# Editing a nanobody against Salmonella phosphoserine phosphatase

The target is phosphoserine phosphatase from Salmonella: MDSTFIAEEGVDEIARELGMSTQITAITQQAMEGKLDFNASFTRRIGMLKGTPKAVLNAVCDRMTLSPGLLTILPVIKAKGFKTAIISGGLDIFTQRLKARYQLDYAFSNTVEIRDNVLTDNITLRL

The starting nanobody, numbered sequentially rather than by an antibody scheme, is: QVQLQESGGGLVQPGGSLRLSCAASGTSIRGKFMGWYRQAPGKERELVASIYNGDKTYYAESVEGRFTISRDNVKNTLYLQMNSLKPEDTAMYYCRDSNTDSWGQGTQVTVSS

Predicted starting complex, target first:
Amino acid sequence: MDSTFIAEEGVDEIARELGMSTQITAITQQAMEGKLDFNASFTRRIGMLKGTPKAVLNAVCDRMTLSPGLLTILPVIKAKGFKTAIISGGLDIFTQRLKARYQLDYAFSNTVEIRDNVLTDNITLRL
Amino acid sequence: QVQLQESGGGLVQPGGSLRLSCAASGTSIRGKFMGWYRQAPGKERELVASIYNGDKTYYAESVEGRFTISRDNVKNTLYLQMNSLKPEDTAMYYCRDSNTDSWGQGTQVTVSS
């Protein structure tokens, strides 16, 4: 599973939903160009997304899906008895939702505190 | 660059109303993630209300039903209508533009009999 693709798409989708695309996209671009490491990019983007309502996170989660290729092969892999996992440098709310939706065995990602139904900037677990 | 100026704070009795204004310059607030935060003495600054793309809104549980966030894109001004004020609403209120992480200087709201 391409954890880097999903992680980047999820955070940038939050920014788009909020009307914050320009600065968040610039930080993502720096990381993609190798000018900023992924952990530093994640920390900066989460800091800017502080105060995001959980309803926005849920709306983005509801739109997320695995790539069409993965959706095709996943039933075959599971029918053969393999264990499945999602590993992402993104948010746990996204990876846990995908884990539940596609009945994956494991999910690993960064964890950011949600307090009073809003995203904080407190990163409680880093991959 | 981006500047945010709050106004409308003051002293009011419990049950009263105030309307806070945040005049923005150096950027348009249309469609942007904007919010009101407050900080009481000795406490952390907390989110009170926010407005974002499509004029969707969020309110903290402590103020829902009593406070209303809105914006006037022509005046480039964010508002917080505060009704049914309680002593626990006493705080310095700050406007924030999340896009630039800009804050205003704050306006004091004091609710006391």

Every structure and binding effect here is predicted by computation, and none has been measured.

## 1. Y58F

How does Y58F, in CDR2, alter the way the binder recognises the target? Predicted recognition improves.

The binder's Tyr58 rests against the target's Pro53 and Val118 and hydrogen-bonds to the backbone of Asp116. Phenylalanine gives up that bond, keeps the packing and adds the target's Asn117. The binder's Tyr52 also reaches Pro53, while its framework Glu44 loses a salt bridge to the target's Arg115. Ring packing on this largely nonpolar patch seems to matter more than the hydroxyl. Phe58 is carried forward.

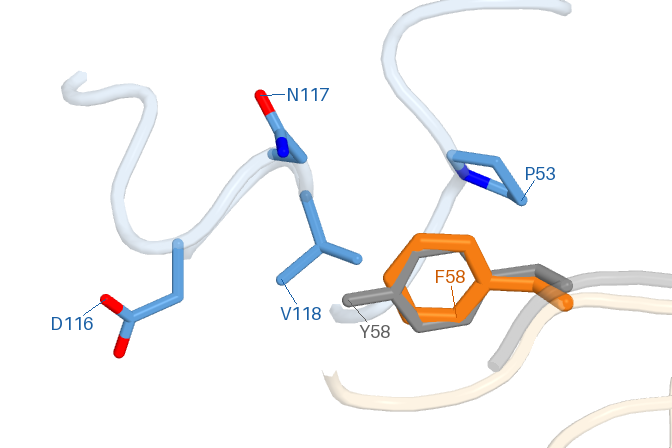
Y58F beside the target's Pro53, Asp116, Asn117 and Val118, with the old side chain gray, the new one orange and target residues blue. Only one of the repeated predictions is pictured each time, with dashes for its possible hydrogen bonds; only those that persist from model to model count as bonds in the text.

## 2. S98K

Does the S98K variant, edited in CDR3, show higher affinity than the best design so far? Yes, predicted affinity is enhanced.

Serine simply packs against the target's Met20. Lysine does so too and adds hydrogen bonds to the target's backbone at Met48 and Lys50, plausibly because its long chain can deliver an amine to the carbonyls there. The binder's Asn99 gains a backbone hydrogen bond to the target's Gln23. In exchange, the binder's Arg96 lets go of the target's Gly47 and Lys50, and its Leu47 leaves Gly51. Lys98 is kept.

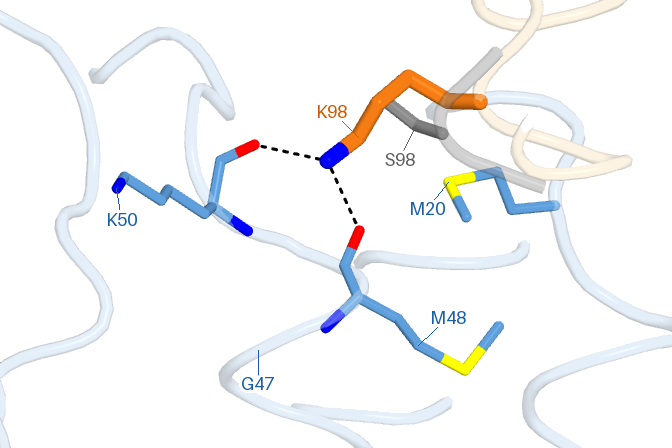
S98K with the target's Met20, Gly47, Met48 and Lys50.

## 3. Y52N

Does Y52N, in CDR2, strengthen binding? No, predicted binding gets far weaker.

The binder's Tyr52 lies across the target's Leu18, Pro53 and Val56. With asparagine, no reliable complex emerges. A short polar amide is probably a poor cover for three hydrophobic side chains, so Tyr52 stays.

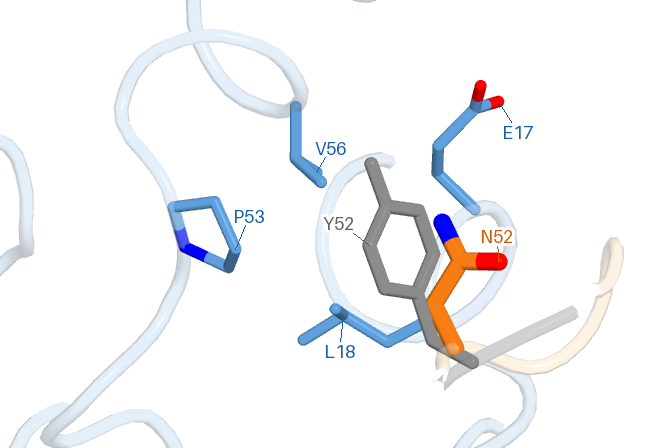
Y52N laid onto the earlier pose, with the target's Glu17, Leu18, Pro53 and Val56.

## 4. N99R

What does N99R, in CDR3, do to recognition? It is predicted to worsen sharply.

The binder's Asn99 hydrogen-bonds to the backbone of the target's Gly19 and, through its own backbone, to Gln23. The arginine variant cannot be placed with confidence. Arginine also donates hydrogen bonds, but may be too long for a partner this close.

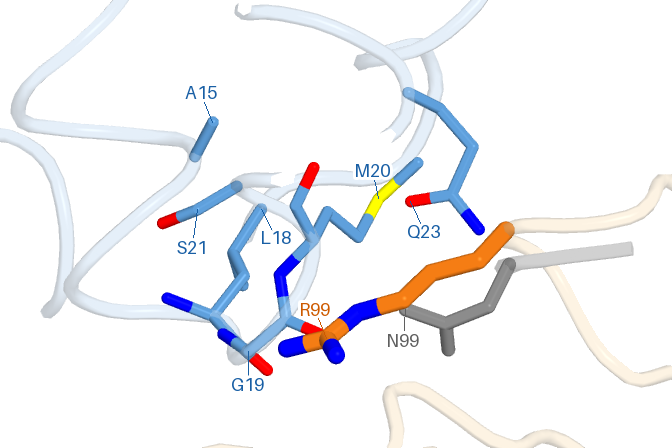
N99R laid onto the earlier pose, with the target's Ala15, Leu18, Gly19, Met20, Ser21 and Gln23.

## 5. F58H

Does the F58H variant gain affinity over the best design so far? No, the predicted affinity is comparable.

Histidine holds this CDR2 position against the target's Pro53 and Val118, though it no longer packs on Asn117. A smaller, more polar ring apparently suffices. With nothing gained, Phe58 remains.

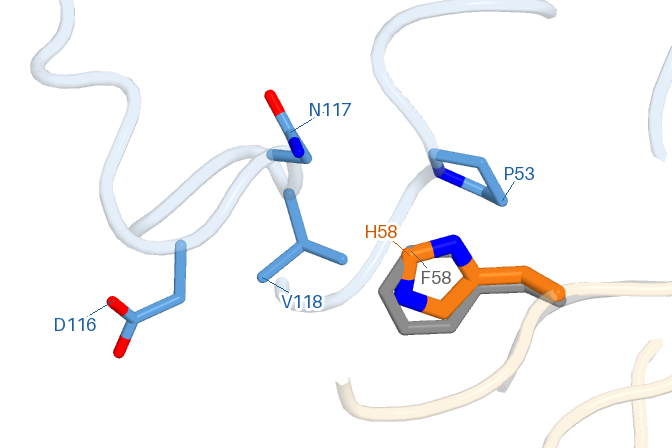
F58H with the target's Pro53, Asp116, Asn117 and Val118.

## 6. F33N/N53H/K98S

Does F33N/N53H/K98S, one edit in each CDR, strengthen binding? No, binding is expected to get weaker.

The binder adopts a different pose. Its Phe33 had packed on the target's Leu18 and Met20, whereas Asn33 meets Gly51 and bonds to the Lys50 backbone. Its Asn53 had packed on Leu18 and paired with it backbone to backbone, whereas His53 packs on the target's Leu49 and bonds to Thr52 and the backbone from Met48 to Lys50. The binder's Ser98 only grazes the target. The new polar contacts seem not to repay those lost, but no single edit can be blamed.

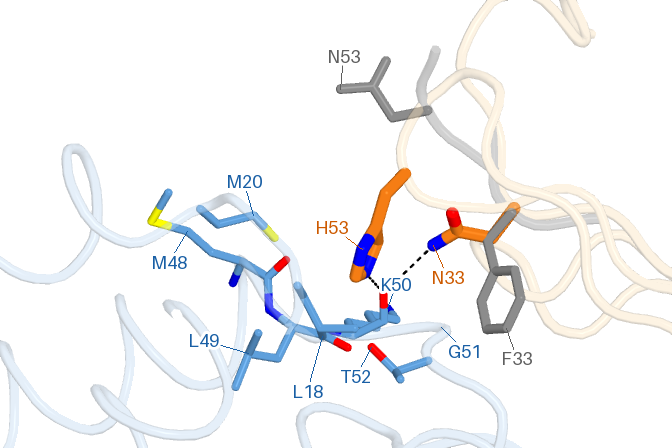
N53H and F33N, with the old binder laid onto the new pose, near the target's Leu18, Met20 and Met48 through Thr52.

## 7. F58Y

How does F58Y, restoring the original CDR2 tyrosine, alter recognition? In the prediction it is essentially unchanged.

Tyrosine retains the packing on the target's Pro53, Asn117 and Val118 and recovers the hydrogen bond to the Asp116 backbone. Phenylalanine's earlier advantage therefore does not show with the binder's Lys98 present. Three different rings now perform alike here, and Phe58 is retained.

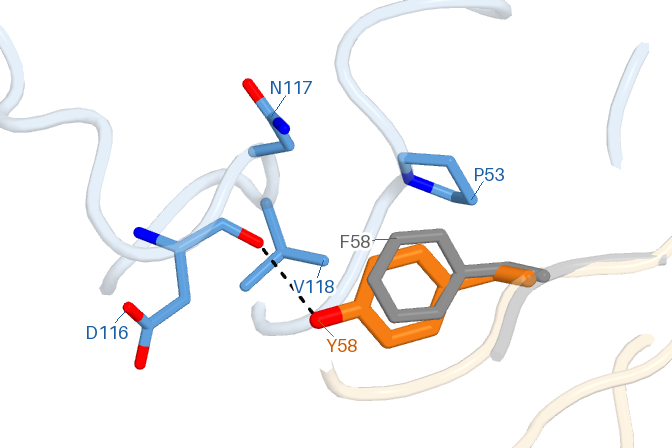
F58Y with the target's Pro53, Asp116, Asn117 and Val118.

## 8. F33S

Does the F33S variant, edited in CDR1, have enhanced affinity? No, predicted affinity is greatly diminished.

The binder's Phe33 covers the target's Leu18 and Met20, and with serine there is no dependable pose. Made alone, this edit shows that the position matters in its own right, most likely because those flexible, greasy side chains need a broad nonpolar partner.

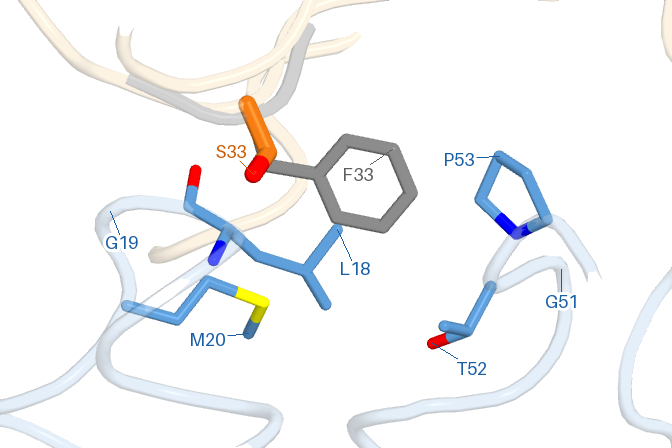
F33S laid onto the earlier pose, with the target's Leu18, Gly19, Met20, Gly51, Thr52 and Pro53.

## 9. G31Y/K56Y/K98Y

Does G31Y/K56Y/K98Y, a tyrosine in each CDR, strengthen binding? No, modelled binding is far weaker.

Beforehand, the binder's Gly31 just brushes the target's Leu18 and Gly19, its Lys56 forms a salt bridge with Glu17, and its Lys98 bonds to the target's backbone. Afterwards no convincing complex is found. Removing two positive charges and adding three bulky rings offers several possible causes, which this variant cannot separate.

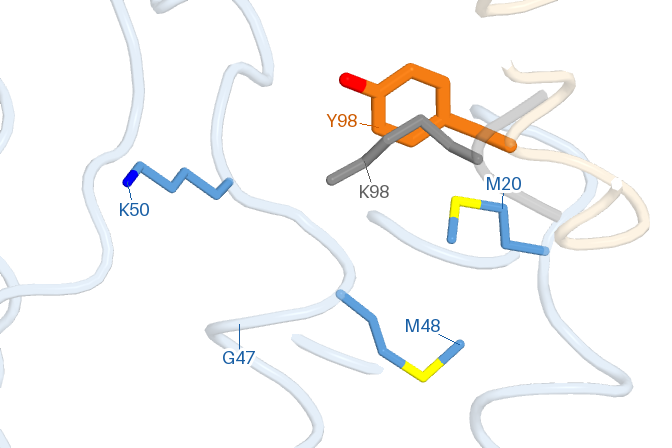
K98Y with the target's Met20, Gly47, Met48 and Lys50.

## 10. N99A

How does N99A, in CDR3, affect recognition? Predicted recognition is much worse.

Alanine has no amide to bond with the target's Gly19 backbone, and the link to Gln23 disappears as well. Only faint contact with the target's Met20, Gln23 and Met48 remains. Since arginine also fares badly, the position appears to need a compact polar side chain.

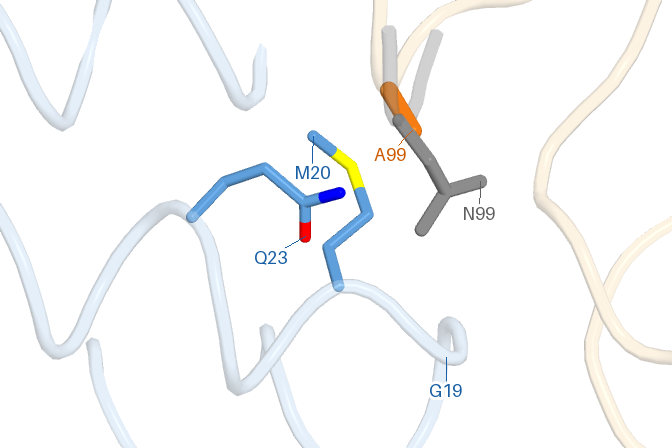
N99A with the target's Gly19, Met20 and Gln23.

## 11. Y52F

Does the Y52F variant outdo the best design so far in affinity? No, computed affinity is diminished.

In this CDR2 position, phenylalanine packs on the same target residues as tyrosine: Leu18, Pro53 and Val56. The contacts do not explain the drop. The ring alone does preserve a pose, as asparagine does not, but the hydroxyl seems to contribute something too.

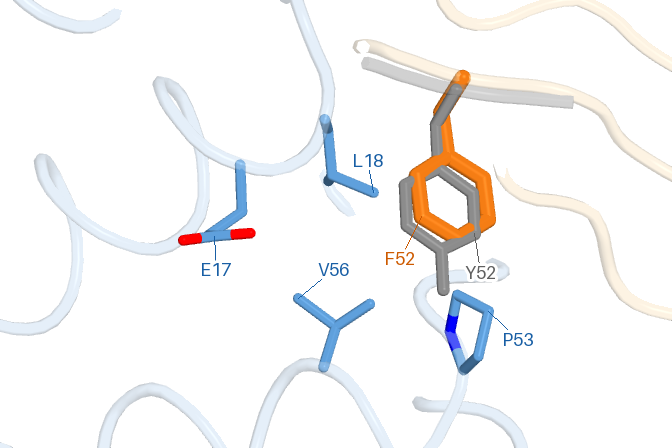
Y52F with the target's Glu17, Leu18, Pro53 and Val56.

## 12. G31L

Does G31L, in CDR1, tighten binding? No, binding is predicted to weaken greatly.

The binder's Gly31 hardly meets the target's Leu18 and Gly19, yet leucine leaves the model without a trustworthy pose. Lost contacts explain little here. Glycine permits backbone angles that other residues resist, so the loop's shape may depend on it.

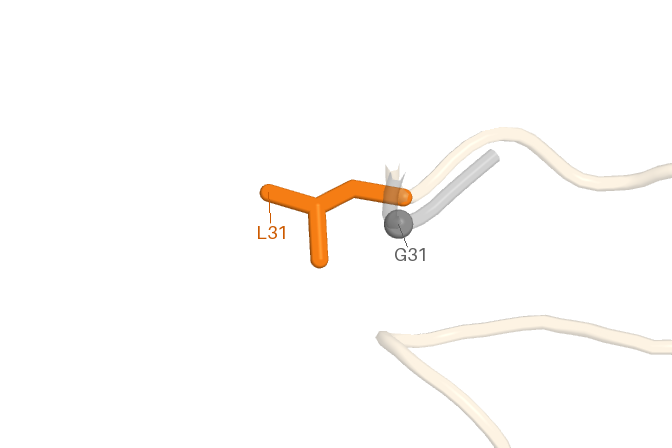
G31L, with no target residue close enough to be drawn.

## 13. G31E/N53Y/K98Y

How does G31E/N53Y/K98Y, spanning all three CDRs, alter recognition? It worsens severely in the prediction.

No clear binding mode survives. The edits replace the binder's Gly31, its Asn53 against the target's Leu18, and its Lys98 against Met20, Met48 and Lys50. Losing the glycine could be enough, as the leucine variant suggests, so we learn little about either tyrosine.

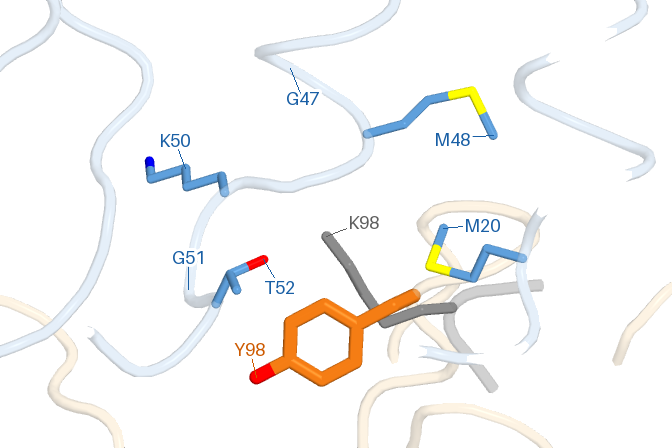
K98Y with the target's Met20, Gly47, Met48, Lys50, Gly51 and Thr52.

## 14. K32H/N53G/G54A

Does the K32H/N53G/G54A variant, edited in CDR1 and CDR2, show higher affinity than the best design so far? Yes, predicted affinity is enhanced.

The edited residues themselves touch little. The binder's His32 skims the target's Leu18, much as lysine skimmed Leu18 and Gly19. Its Gly53 gives up asparagine's packing and backbone bond with Leu18, and position 54 has no lasting contact before or after. The gain appears in CDR3, where the binder's Asn99 now packs on the target's Gln23 and bonds to it through its side chain. Perhaps the loops settle differently. All three edits are carried forward, with none singled out for credit.

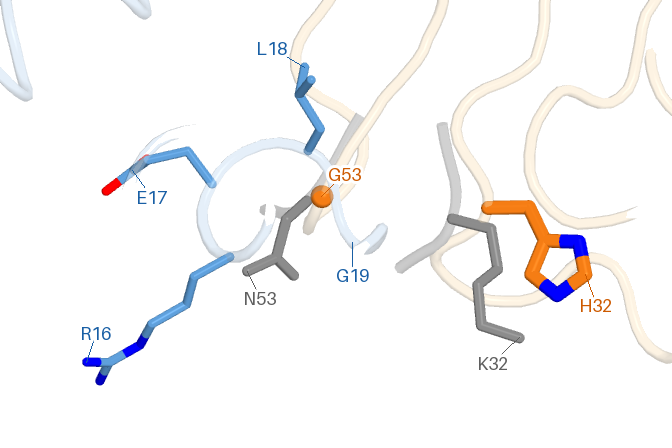
N53G and K32H with the target's Arg16, Glu17, Leu18 and Gly19.

## 15. F33L/G53T/K98N

Does F33L/G53T/K98N, again one edit per CDR, strengthen binding? No, predicted binding becomes far weaker.

The binder's Leu33 keeps the target's Leu18 but trades Met20 for Gly51 and Thr52. Its Thr53 loses glycine's light touch on Glu17 and Leu18, while its Asn98 reproduces lysine's contacts.

Elsewhere, the binder's Leu47 reaches the target's Val118, and its Ser50 and Tyr52 bond to the backbones of Gly51 and Glu17, respectively. However, Tyr52 slips off the target's Pro53, and the binder's Asn99 loses its side-chain bonds to Gly19 and Gln23. These losses may outweigh the additions, though the responsible edit is unclear.

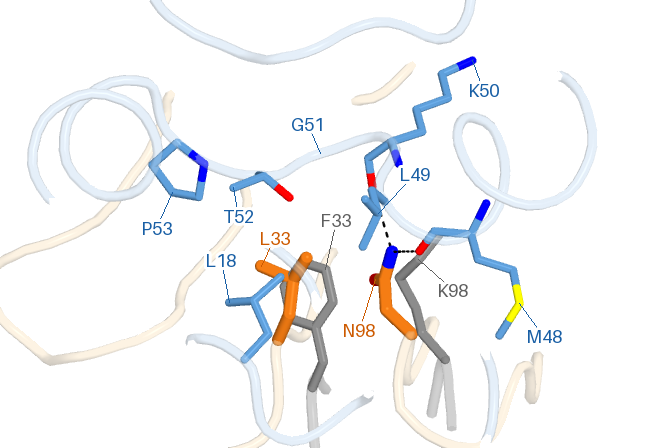
F33L and K98N with the target's Leu18 and Met48 through Pro53.

## 16. Y52S

How does Y52S, in CDR2, change recognition? Modelled recognition is far worse.

Serine offers a hydroxyl without the ring that spans the target's Leu18, Pro53 and Val56, and the complex becomes too uncertain to describe. Taken with asparagine and phenylalanine, this suggests that the ring is the main requirement and the hydroxyl a further benefit.

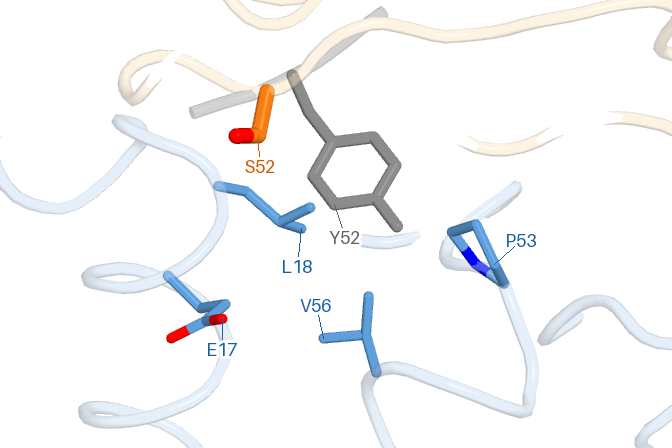
Y52S with the target's Glu17, Leu18, Pro53 and Val56.

## 17. H32K

Does the H32K variant, restoring the CDR1 lysine, have greater affinity? No, expected affinity falls steeply.

Either residue makes only glancing contact with the target's Leu18, and lysine also brushes Gly19. Yet the binder's Asn99 loses its packing and side-chain bond with the target's Gln23. This isolates His32 as important alongside Gly53 and Ala54, probably through an indirect effect on how CDR3 sits.

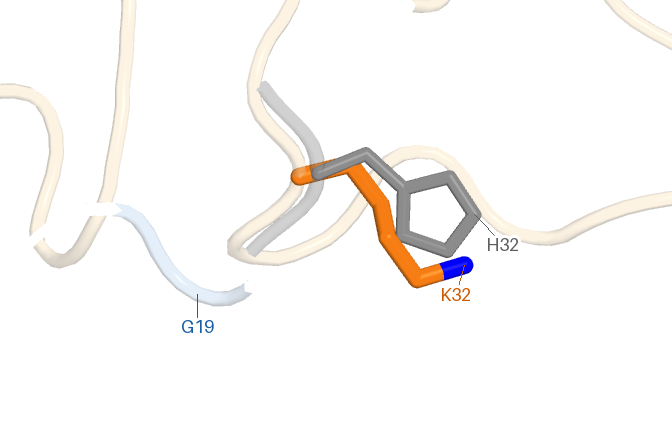
H32K with the target's Gly19.

## 18. H32K/F58Y/K98M

Does H32K/F58Y/K98M, touching each CDR, strengthen binding? No, computed binding is much weaker.

There is no credible pose to inspect. At position 98, methionine lacks the amine that bonds to the target's Met48 and Lys50 backbone. Tyr58 was earlier tolerated against the target's Pro53 and Val118, while Lys32 is damaging by itself, so methionine's share of the loss is unknown.

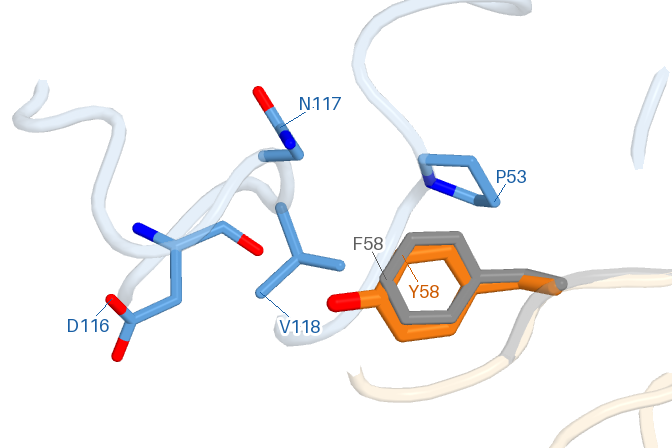
F58Y laid onto the earlier pose, with the target's Pro53, Asp116, Asn117 and Val118.

## What this target wants from a binder

The best design overall is variant 14, carrying K32H/N53G/G54A/Y58F/S98K. It is predicted to bind far better than the starting nanobody, although its modelled interface is only moderately confident.

Its sequence is: QVQLQESGGGLVQPGGSLRLSCAASGTSIRGHFMGWYRQAPGKERELVASIYGADKTFYAESVEGRFTISRDNVKNTLYLQMNSLKPEDTAMYYCRDKNTDSWGQGTQVTVSS

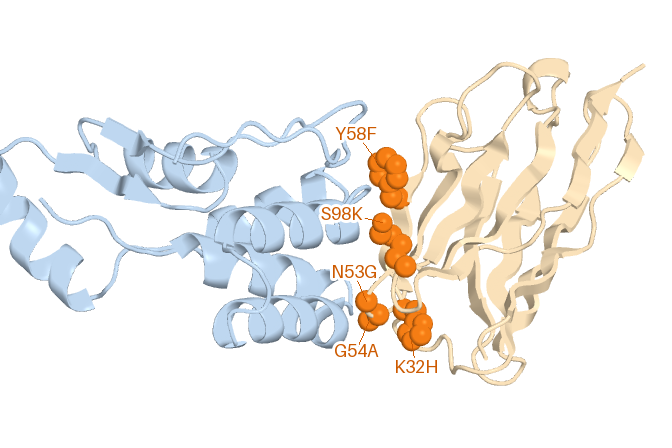
The final complex, with the target pale blue, the binder pale orange and side chains that differ from the start as orange spheres.

The predictions favor three aromatic side chains on the binder: Phe33 against the target's Leu18 and Met20, Tyr52 across Leu18, Pro53 and Val56, and a ring at 58 against Pro53 and Val118. Position 52 prefers tyrosine, whereas 58 accepts phenylalanine, tyrosine or histidine.

Around these, they favor well-placed hydrogen-bond donors. The binder's Lys98 reaches the target's backbone at Met48 and Lys50, and its compact Asn99 engages Gly19 and Gln23. The binder's Lys56 keeps a salt bridge with the target's Glu17, though its value is never tested alone.

The predictions also favor keeping the binder's Gly31, and His32 together with Gly53 and Ala54, despite how little these touch the target. They argue against small polar residues at 33 or 52, bulk at 31, alanine or arginine at 99, and extra hydrogen bonds bought at the cost of the aromatic packing.